Engineer: The target is a DUF4176 domain-containing protein from Lacticaseibacillus: MLTKEQYFMSNIYPLGSVVTLKDGTQKVMIIGRGVVTNGDEGKEFFDYVACLYPAGIFNEQMIYFNQENIDHCFFKGFSDEEEAAFDEVYPSLVAKLPEDVKRGEV

The starting binder is a nanobody, numbered sequentially along its chain: EVQLVESGGGLVQPGGSLRLSCAASGFTISDFFMSWVRQAPGKGLEWIGRINRGGDTRYNPSLKSLVTISRDNSKNTLYLQMNSLRAEDTATYYCARRGRGRPQLDYWGQGTTVTVSS

The predicted pose of the binder on its target:
Amino acid sequence: MLTKEQYFMSNIYPLGSVVTLKDGTQKVMIIGRGVVTNGDEGKEFFDYVACLYPAGIFNEQMIYFNQENIDHCFFKGFSDEEEAAFDEVYPSLVAKLPEDVKRGEV
Amino acid sequence: EVQLVESGGGLVQPGGSLRLSCAASGFTISDFFMSWVRQAPGKGLEWIGRINRGGDTRYNPSLKSLVTISRDNSKNTLYLQMNSLRAEDTATYYCARRGRGRPQLDYWGQGTTVTVSS
């Protein structure tokens, strides 16, 4: 494993975690991690995709963001040995992204 | 209600310059990424660029030397400066808002038409 700061963030939040973002008060629940979008600016990578808390997925209302955008964590989702394994390999998955995939901005 | 209204289109000669405006209402433009998109007759949509919440711009690489996006937060207005216009820049120009934390544009103006012709 290379240094965490060079390639990776430590302690990515598990699925089901409920957080707020630095410039909002809306709670969101993390439902995906390590996602690539193909939007108007091209391919972008985000650490997280979340739905609105508590309603969940309504009419494709999903929010994409990164670790640095999180303000507060109200609930850390379920974590077992499978989650620990995913957390360990996540930085390697990010490092393998193609050059045309840029880190998304929020 | 969210509204975006473009203006400033018209007929311009090749080599000319034009500044388009987009007046926003129902939201504060500095709270969102704001984009310009164009559609030439018979063609698909072509993304021009955007300004993020902090005022930083990003452009379609093929258009970067020809366009400048800016905004005036006190007027809640987005601008597109276009220089050295060519016939191929003839299009309907739209401003659009990017939803917070979303890759897609969620609200669009009705567009303003620019014709570059001798």

Analyst: All structures and binding changes here are computed predictions, not measurements.

Engineer: The first design is G99K/G101Y, in the binder's CDR3 loop. G99 has no stable contact, while G101 makes a backbone-to-backbone hydrogen bond with target Y64. Keep, cut, or indifferent?

Analyst: Keep; predicted binding improves, making this the current lead. Y101 retains the backbone bond and lays its ring against target L21, I63 and V106, while K99 finds no lasting partner. Binder R58 and R98 also gain bonds to the target backbone. Covering that hydrophobic patch probably helps, though the paired swaps can't be credited separately.

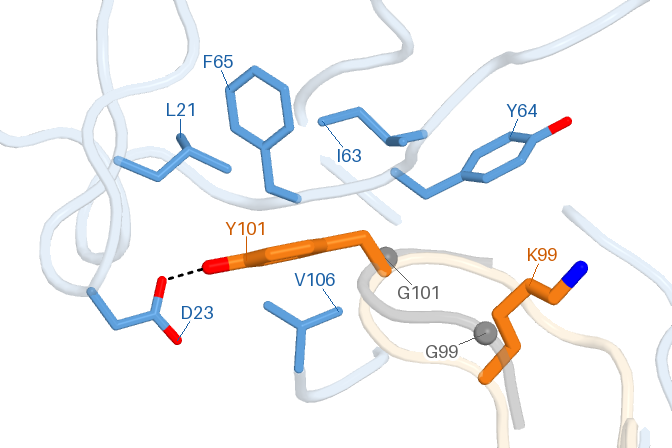
G99K/G101Y near target L21, I63, Y64 and V106, with old side chains gray, new ones orange and target residues blue. Dashes in these pictures mark polar contacts in a single prediction; the text goes by what most predictions agree on, which may be fewer bonds.

Engineer: Binder F33, in CDR1, rests against target E105 and V106. R98, in CDR3, forms salt bridges with target E41 and E44. Does F33R/R98N gain or lose affinity?

Analyst: It is predicted to lose a great deal. The binder can't be placed reliably, so the new contacts are unknown. Removing R98's charge from beside the glutamates is one possible cause.

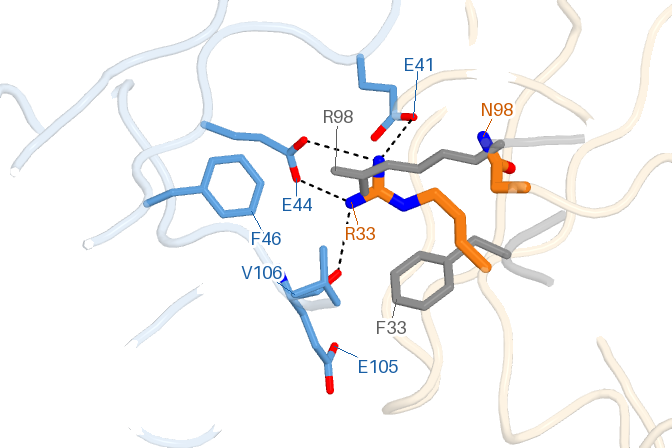
F33R/R98N with target E41, E44, E105 and V106.

Engineer: In CDR3, L105 lies against target D40 and hydrogen-bonds to it through the backbone. Tag L105N: better, worse, or tie?

Analyst: Better in the predictions, and it becomes the current lead. N105 preserves those contacts and adds a side-chain hydrogen bond to D40. An amide likely suits a carboxylate neighbour better than leucine's hydrocarbon does.

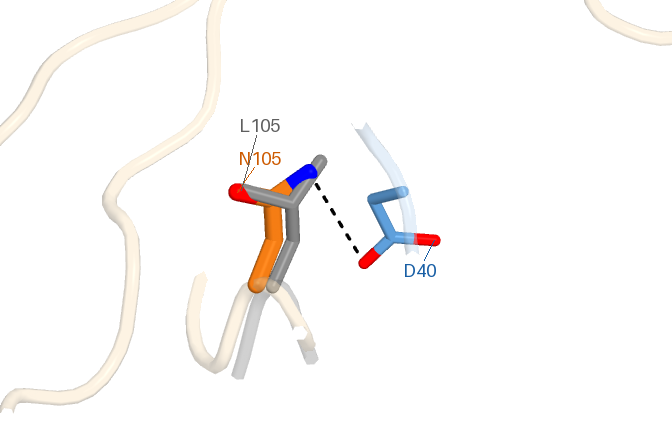
L105N beside target D40.

Engineer: Binder R100, also in CDR3, forms a salt bridge with target D23. What's your call on R100A?

Analyst: Cut; modelled binding worsens sharply. Alanine makes no persistent contact with the target. Since this swap comes alone, it points to the arginine's pairing with D23 as an important anchor.

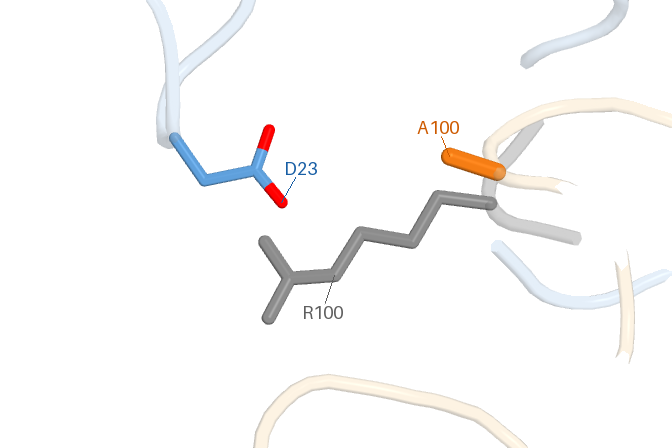
R100A beside target D23.

Engineer: Binder Y101 covers target L21, I63 and V106 and now hydrogen-bonds to D23, while binder N105 bonds to target D40. Does Y101W/N105R gain or lose against the current lead?

Analyst: It loses heavily in predicted affinity. W101 reaches further, to target F65 and N69, but drops the D23 bond. R105 replaces the hydrogen bonds to D40 with a salt bridge, and binder R98 loses target E41 and E44. The bulkier pair may disturb more than it adds.

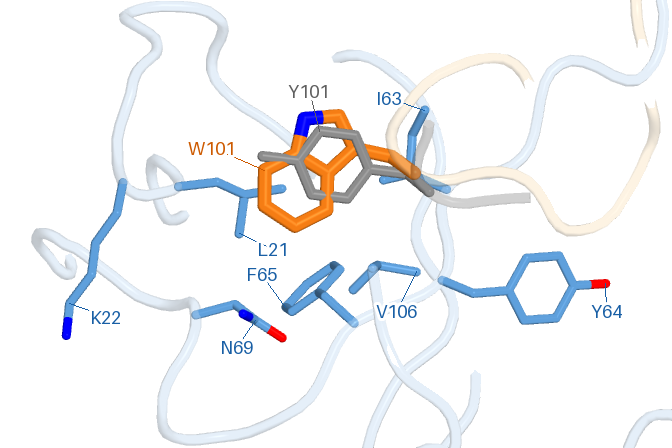
Y101W among target L21, I63, F65, N69 and V106.

Engineer: F33Y adds a hydroxyl to the binder ring that touches target E105 and V106. Better, worse, or tie?

Analyst: Worse, as computed. Y33 stays against E105 but leaves V106, although binder R102 picks up target Q61. The hydroxyl may be awkward to accommodate here.

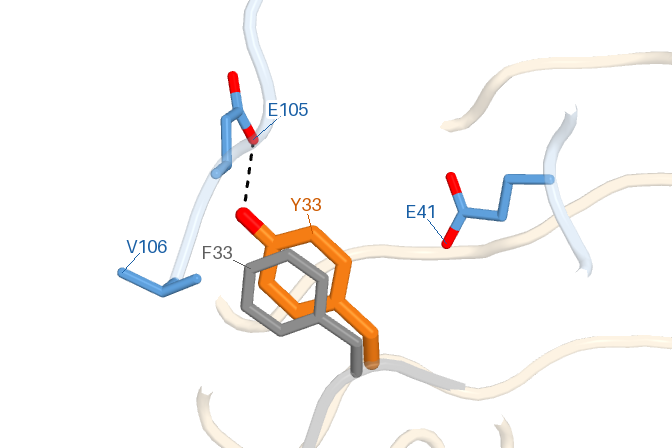
F33Y with target E41, E105 and V106.

Engineer: Y101I/N105Y replaces the binder's ring on target L21, I63 and V106, and its amide at target D40. Keep, cut, or indifferent?

Analyst: Cut; binding is expected to be much weaker. I101 touches target Q61 and I63, without the hydrogen bonds to D23 and Y64. Y105 still bonds to D40, but no longer through its backbone. Binder R98 also loses target E44, and binder P103 loses target T37, suggesting that CDR3 sits differently.

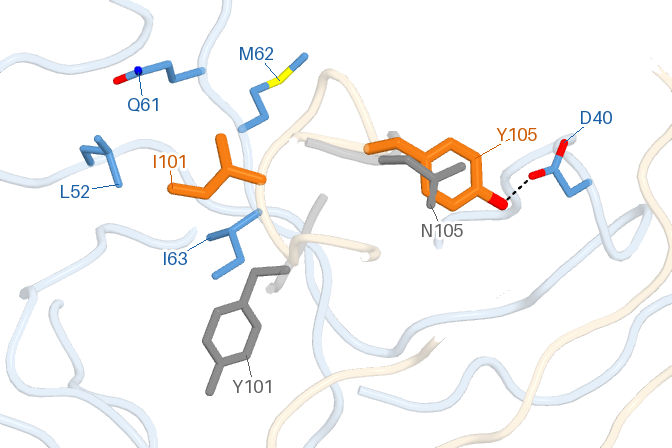
Y101I/N105Y near target D40, Q61 and I63, with the old binder laid onto the new pose.

Engineer: Binder S35, in CDR1, only grazes target E41. Does S35Y gain or lose affinity?

Analyst: It loses predicted affinity. Y35 finds no stable partner. Despite some new contacts elsewhere, binder R98 loses target E44, and binder Y101 loses its bonds to target D23 and Y64. A large ring here may displace CDR3.

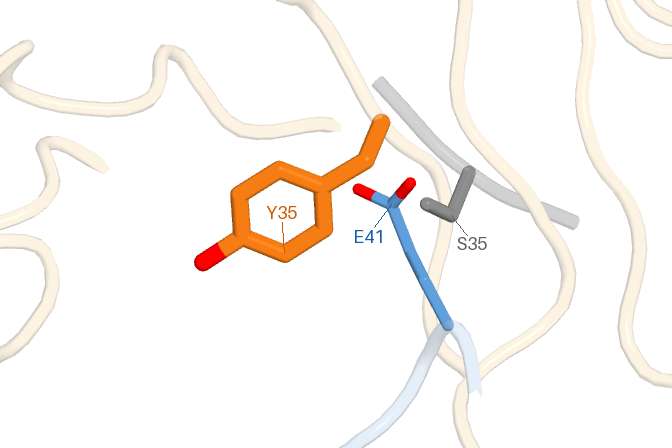
S35Y beside target E41.

Engineer: Binder R100 pairs with target D23, and its neighbour Y101 covers the hydrophobic patch. How would you tag R100G/Y101T?

Analyst: Worse, by a wide predicted margin. No dependable bound arrangement emerges. The result fits R100A, and shrinking the ring may add to the cost.

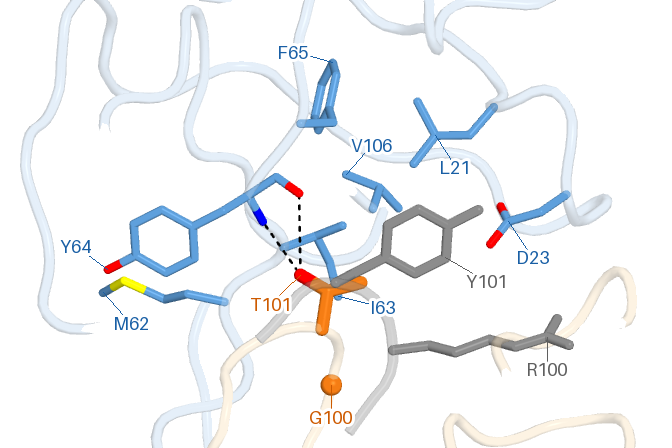
R100G/Y101T with target L21, D23, I63 and V106.

Engineer: Binder N105 hydrogen-bonds to target D40 through backbone and side chain. Give me a call on N105D.

Analyst: Cut; computed binding worsens. D105 has no sustained contact, and binder R58, R98 and Y101 lose links to target E105, E44 and D23, respectively. Aspartate is about asparagine's size, but its side chain is negative and can't donate a hydrogen bond, so D40 probably repels it.

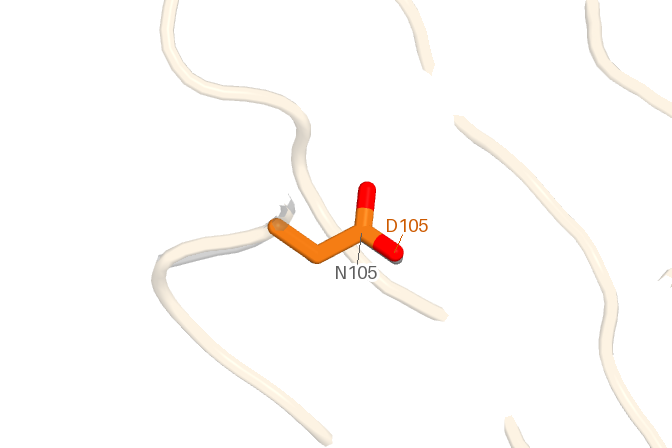
N105D, with the old binder laid onto the new pose and no target residue near enough to draw.

Engineer: R98Y/Y101F replaces the binder arginine bridging target E41 and E44, and removes the hydroxyl from the tyrosine that bonds to target D23. Does affinity rise or fall?

Analyst: It falls steeply in the predictions, and the complex is too uncertain to read contacts from. Losing R98's charge is again a suspect, but the hydroxyl's share can't be separated.

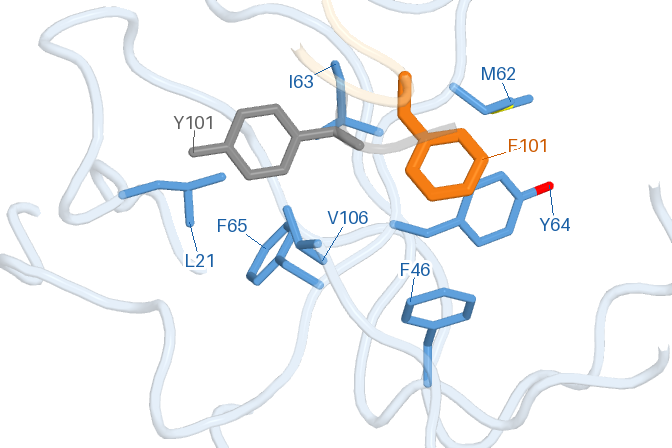
Y101F among target L21, I63, Y64, F65 and V106.

Engineer: Binder F33 lies against target E105 and V106, and R102 in CDR3 bonds to the backbone of target M62. Is F33L/R102S better, worse, or a tie?

Analyst: Better, as modelled, so it is now the current lead. L33 only brushes target E41 and E105, S102 lightly meets target Y64 and V106, and binder R58 loses its bridge to target E105. These contacts don't explain the gain, and neither swap is tested alone.

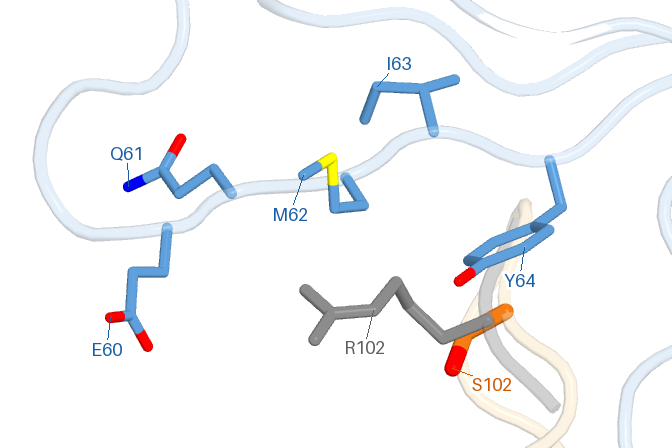
R102S near target Q61, M62, I63 and Y64.

Engineer: In this lead, R100 still pairs with target D23, and Y101 nestles among target L21, I63, Y64, F65 and V106. Keep or cut R100K/Y101P, or is it indifferent?

Analyst: Cut; predicted binding is far poorer, with no trustworthy placement of the binder. Proline lacks both the aromatic ring and a backbone NH, so it could upset the packing and the pairing with Y64. Lysine's shorter reach may also matter.

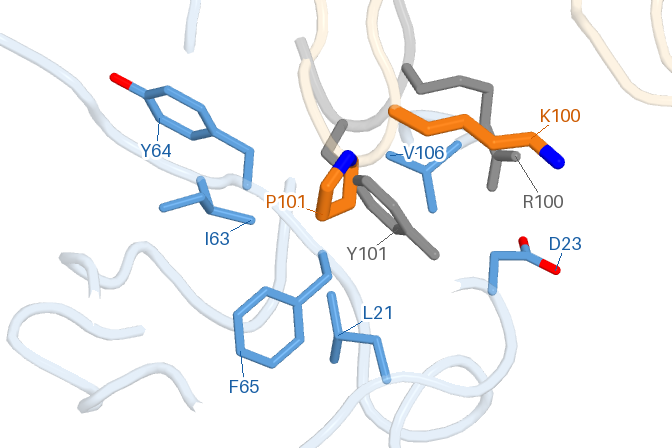
R100K/Y101P with target L21, D23, I63 and Y64.

Engineer: Binder S35 has only a glancing contact with target E41, as does CDR3's Q104 with target D40. Does S35R/Q104T gain or lose affinity?

Analyst: It is expected to lose affinity. R35 forms salt bridges with D40 and E41, while T104 holds nothing steadily. However, binder P103 and N105 lose their backbone bonds to D40. The arginine may be competing with CDR3 for that residue.

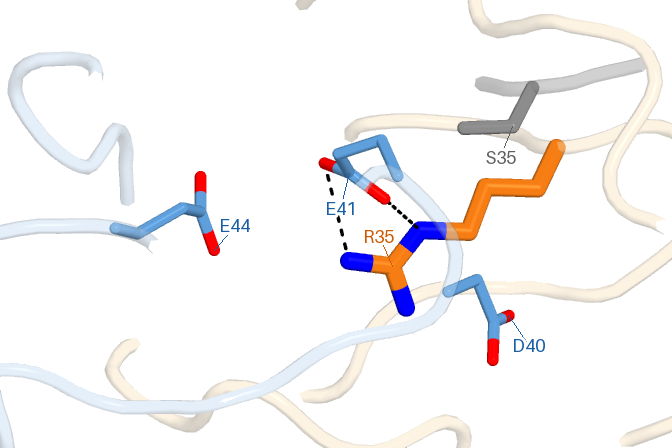
S35R near target D40, E41 and E44.

Engineer: In CDR2, N52 touches target E105 and hydrogen-bonds to it. Which tag does N52K get?

Analyst: Worse, by prediction. K52 stays against E105 and forms a salt bridge, so the contacts offer no clear reason. Perhaps the bridge doesn't repay the cost of stripping water from the lysine.

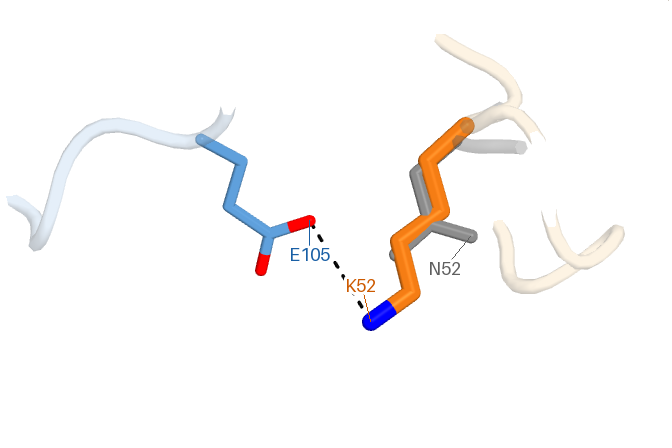
N52K beside target E105.

Engineer: Binder L33 skims target E41 and E105, while binder Y101 fills the hydrophobic patch. What's the call on L33R/Y101G?

Analyst: Cut; modelled binding drops greatly. R33 bridges target E41, E44 and E105, but binder R98 loses E41, and CDR3's backbone bonds to target D40 disappear. G101 keeps only the backbone bond to target Y64. The added charge apparently can't offset an uncovered patch and a disturbed loop.

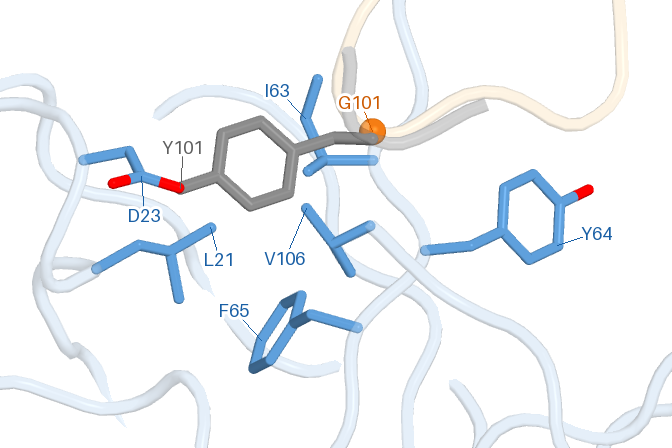
Y101G with target L21, I63, Y64, F65 and V106.

Engineer: Binder R98 bridges target E41 and E44 and bonds to the backbone of E105. Binder Q104 just reaches target D40. Does R98H/Q104N gain or lose?

Analyst: It loses much of its predicted affinity. H98 scarcely meets E41, and N104 only grazes target G39 and D40. Histidine is shorter and mostly neutral, so the missing salt bridges are the likely cause, though the other swap may contribute.

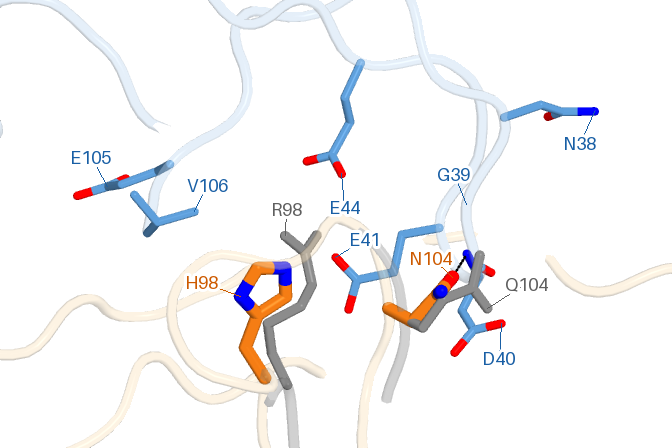
R98H/Q104N near target G39, D40, E41, E44 and E105.

Engineer: R100K/Y101R changes the binder arginine paired with target D23 and the tyrosine on the hydrophobic patch. Better, worse, or tie?

Analyst: Far worse, as computed. K100 has no lasting contact. R101 takes over the D23 bridge and keeps the backbone bond to target Y64, but its packing shrinks to L21 and I63. Positive charge alone seems a poor substitute for the arginine and ring together.

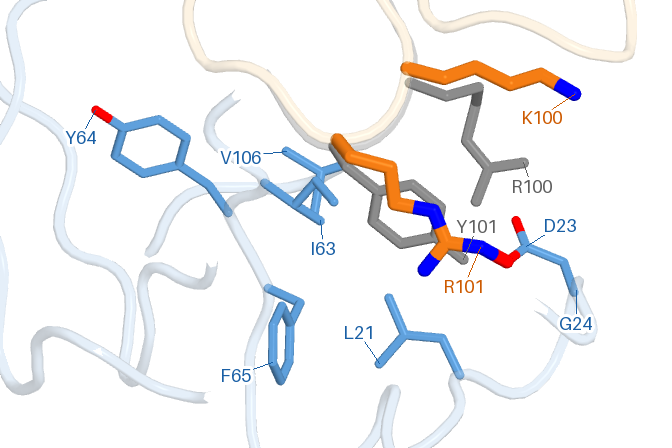
R100K/Y101R with target L21, D23, I63 and Y64.

Engineer: Which design is best overall?

Analyst: The one carrying F33L/G99K/G101Y/R102S/L105N. It is predicted to bind far better than the start, with moderate confidence in its interface: EVQLVESGGGLVQPGGSLRLSCAASGFTISDFLMSWVRQAPGKGLEWIGRINRGGDTRYNPSLKSLVTISRDNSKNTLYLQMNSLRAEDTATYYCARRKRYSPQNDYWGQGTTVTVSS

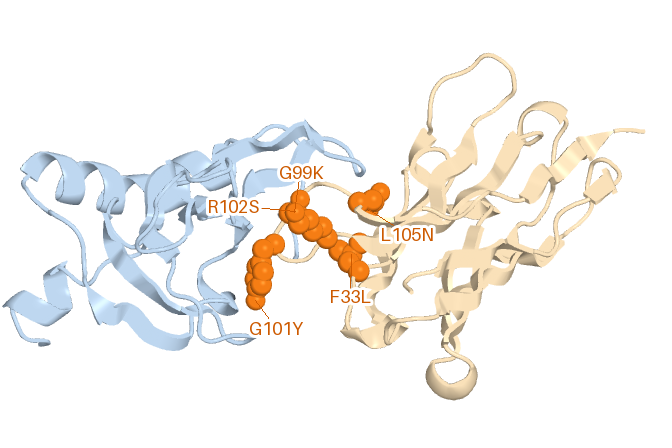
The whole final complex, with the target pale blue, the binder pale orange and side chains that differ from the start as orange spheres.

Engineer: So what does this target want from a binder?

Analyst: The predictions favor a CDR3 that meets the target's acidic residues while covering its hydrophobic patch. That means arginine at binder 100 for target D23, arginine at 98 for target E41 and E44, and a neutral amide at 105 for target D40. Tyrosine at binder 101 covers target L21, I63, Y64, F65 and V106 and bonds to D23. Single swaps support the choices at 100 and 105, whereas the evidence at 98 and 101 comes from pairs.

Around that core, binder P103 rests on target T37 and Y64. Binder W47, R50 and N52 attend to target E41 and E105, and binder R53 pairs with target D23. Leucine at binder 33 and serine at 102 are favored together, for unclear reasons.

The predictions argue against replacing binder R98, R100 or Y101, and against an acid at 105, bulk at 35, tyrosine at 33 or lysine at 52. Although the site is acidic, extra salt bridges are no guarantee of better predicted binding, especially when they come at the expense of CDR3's backbone bonds or aromatic packing.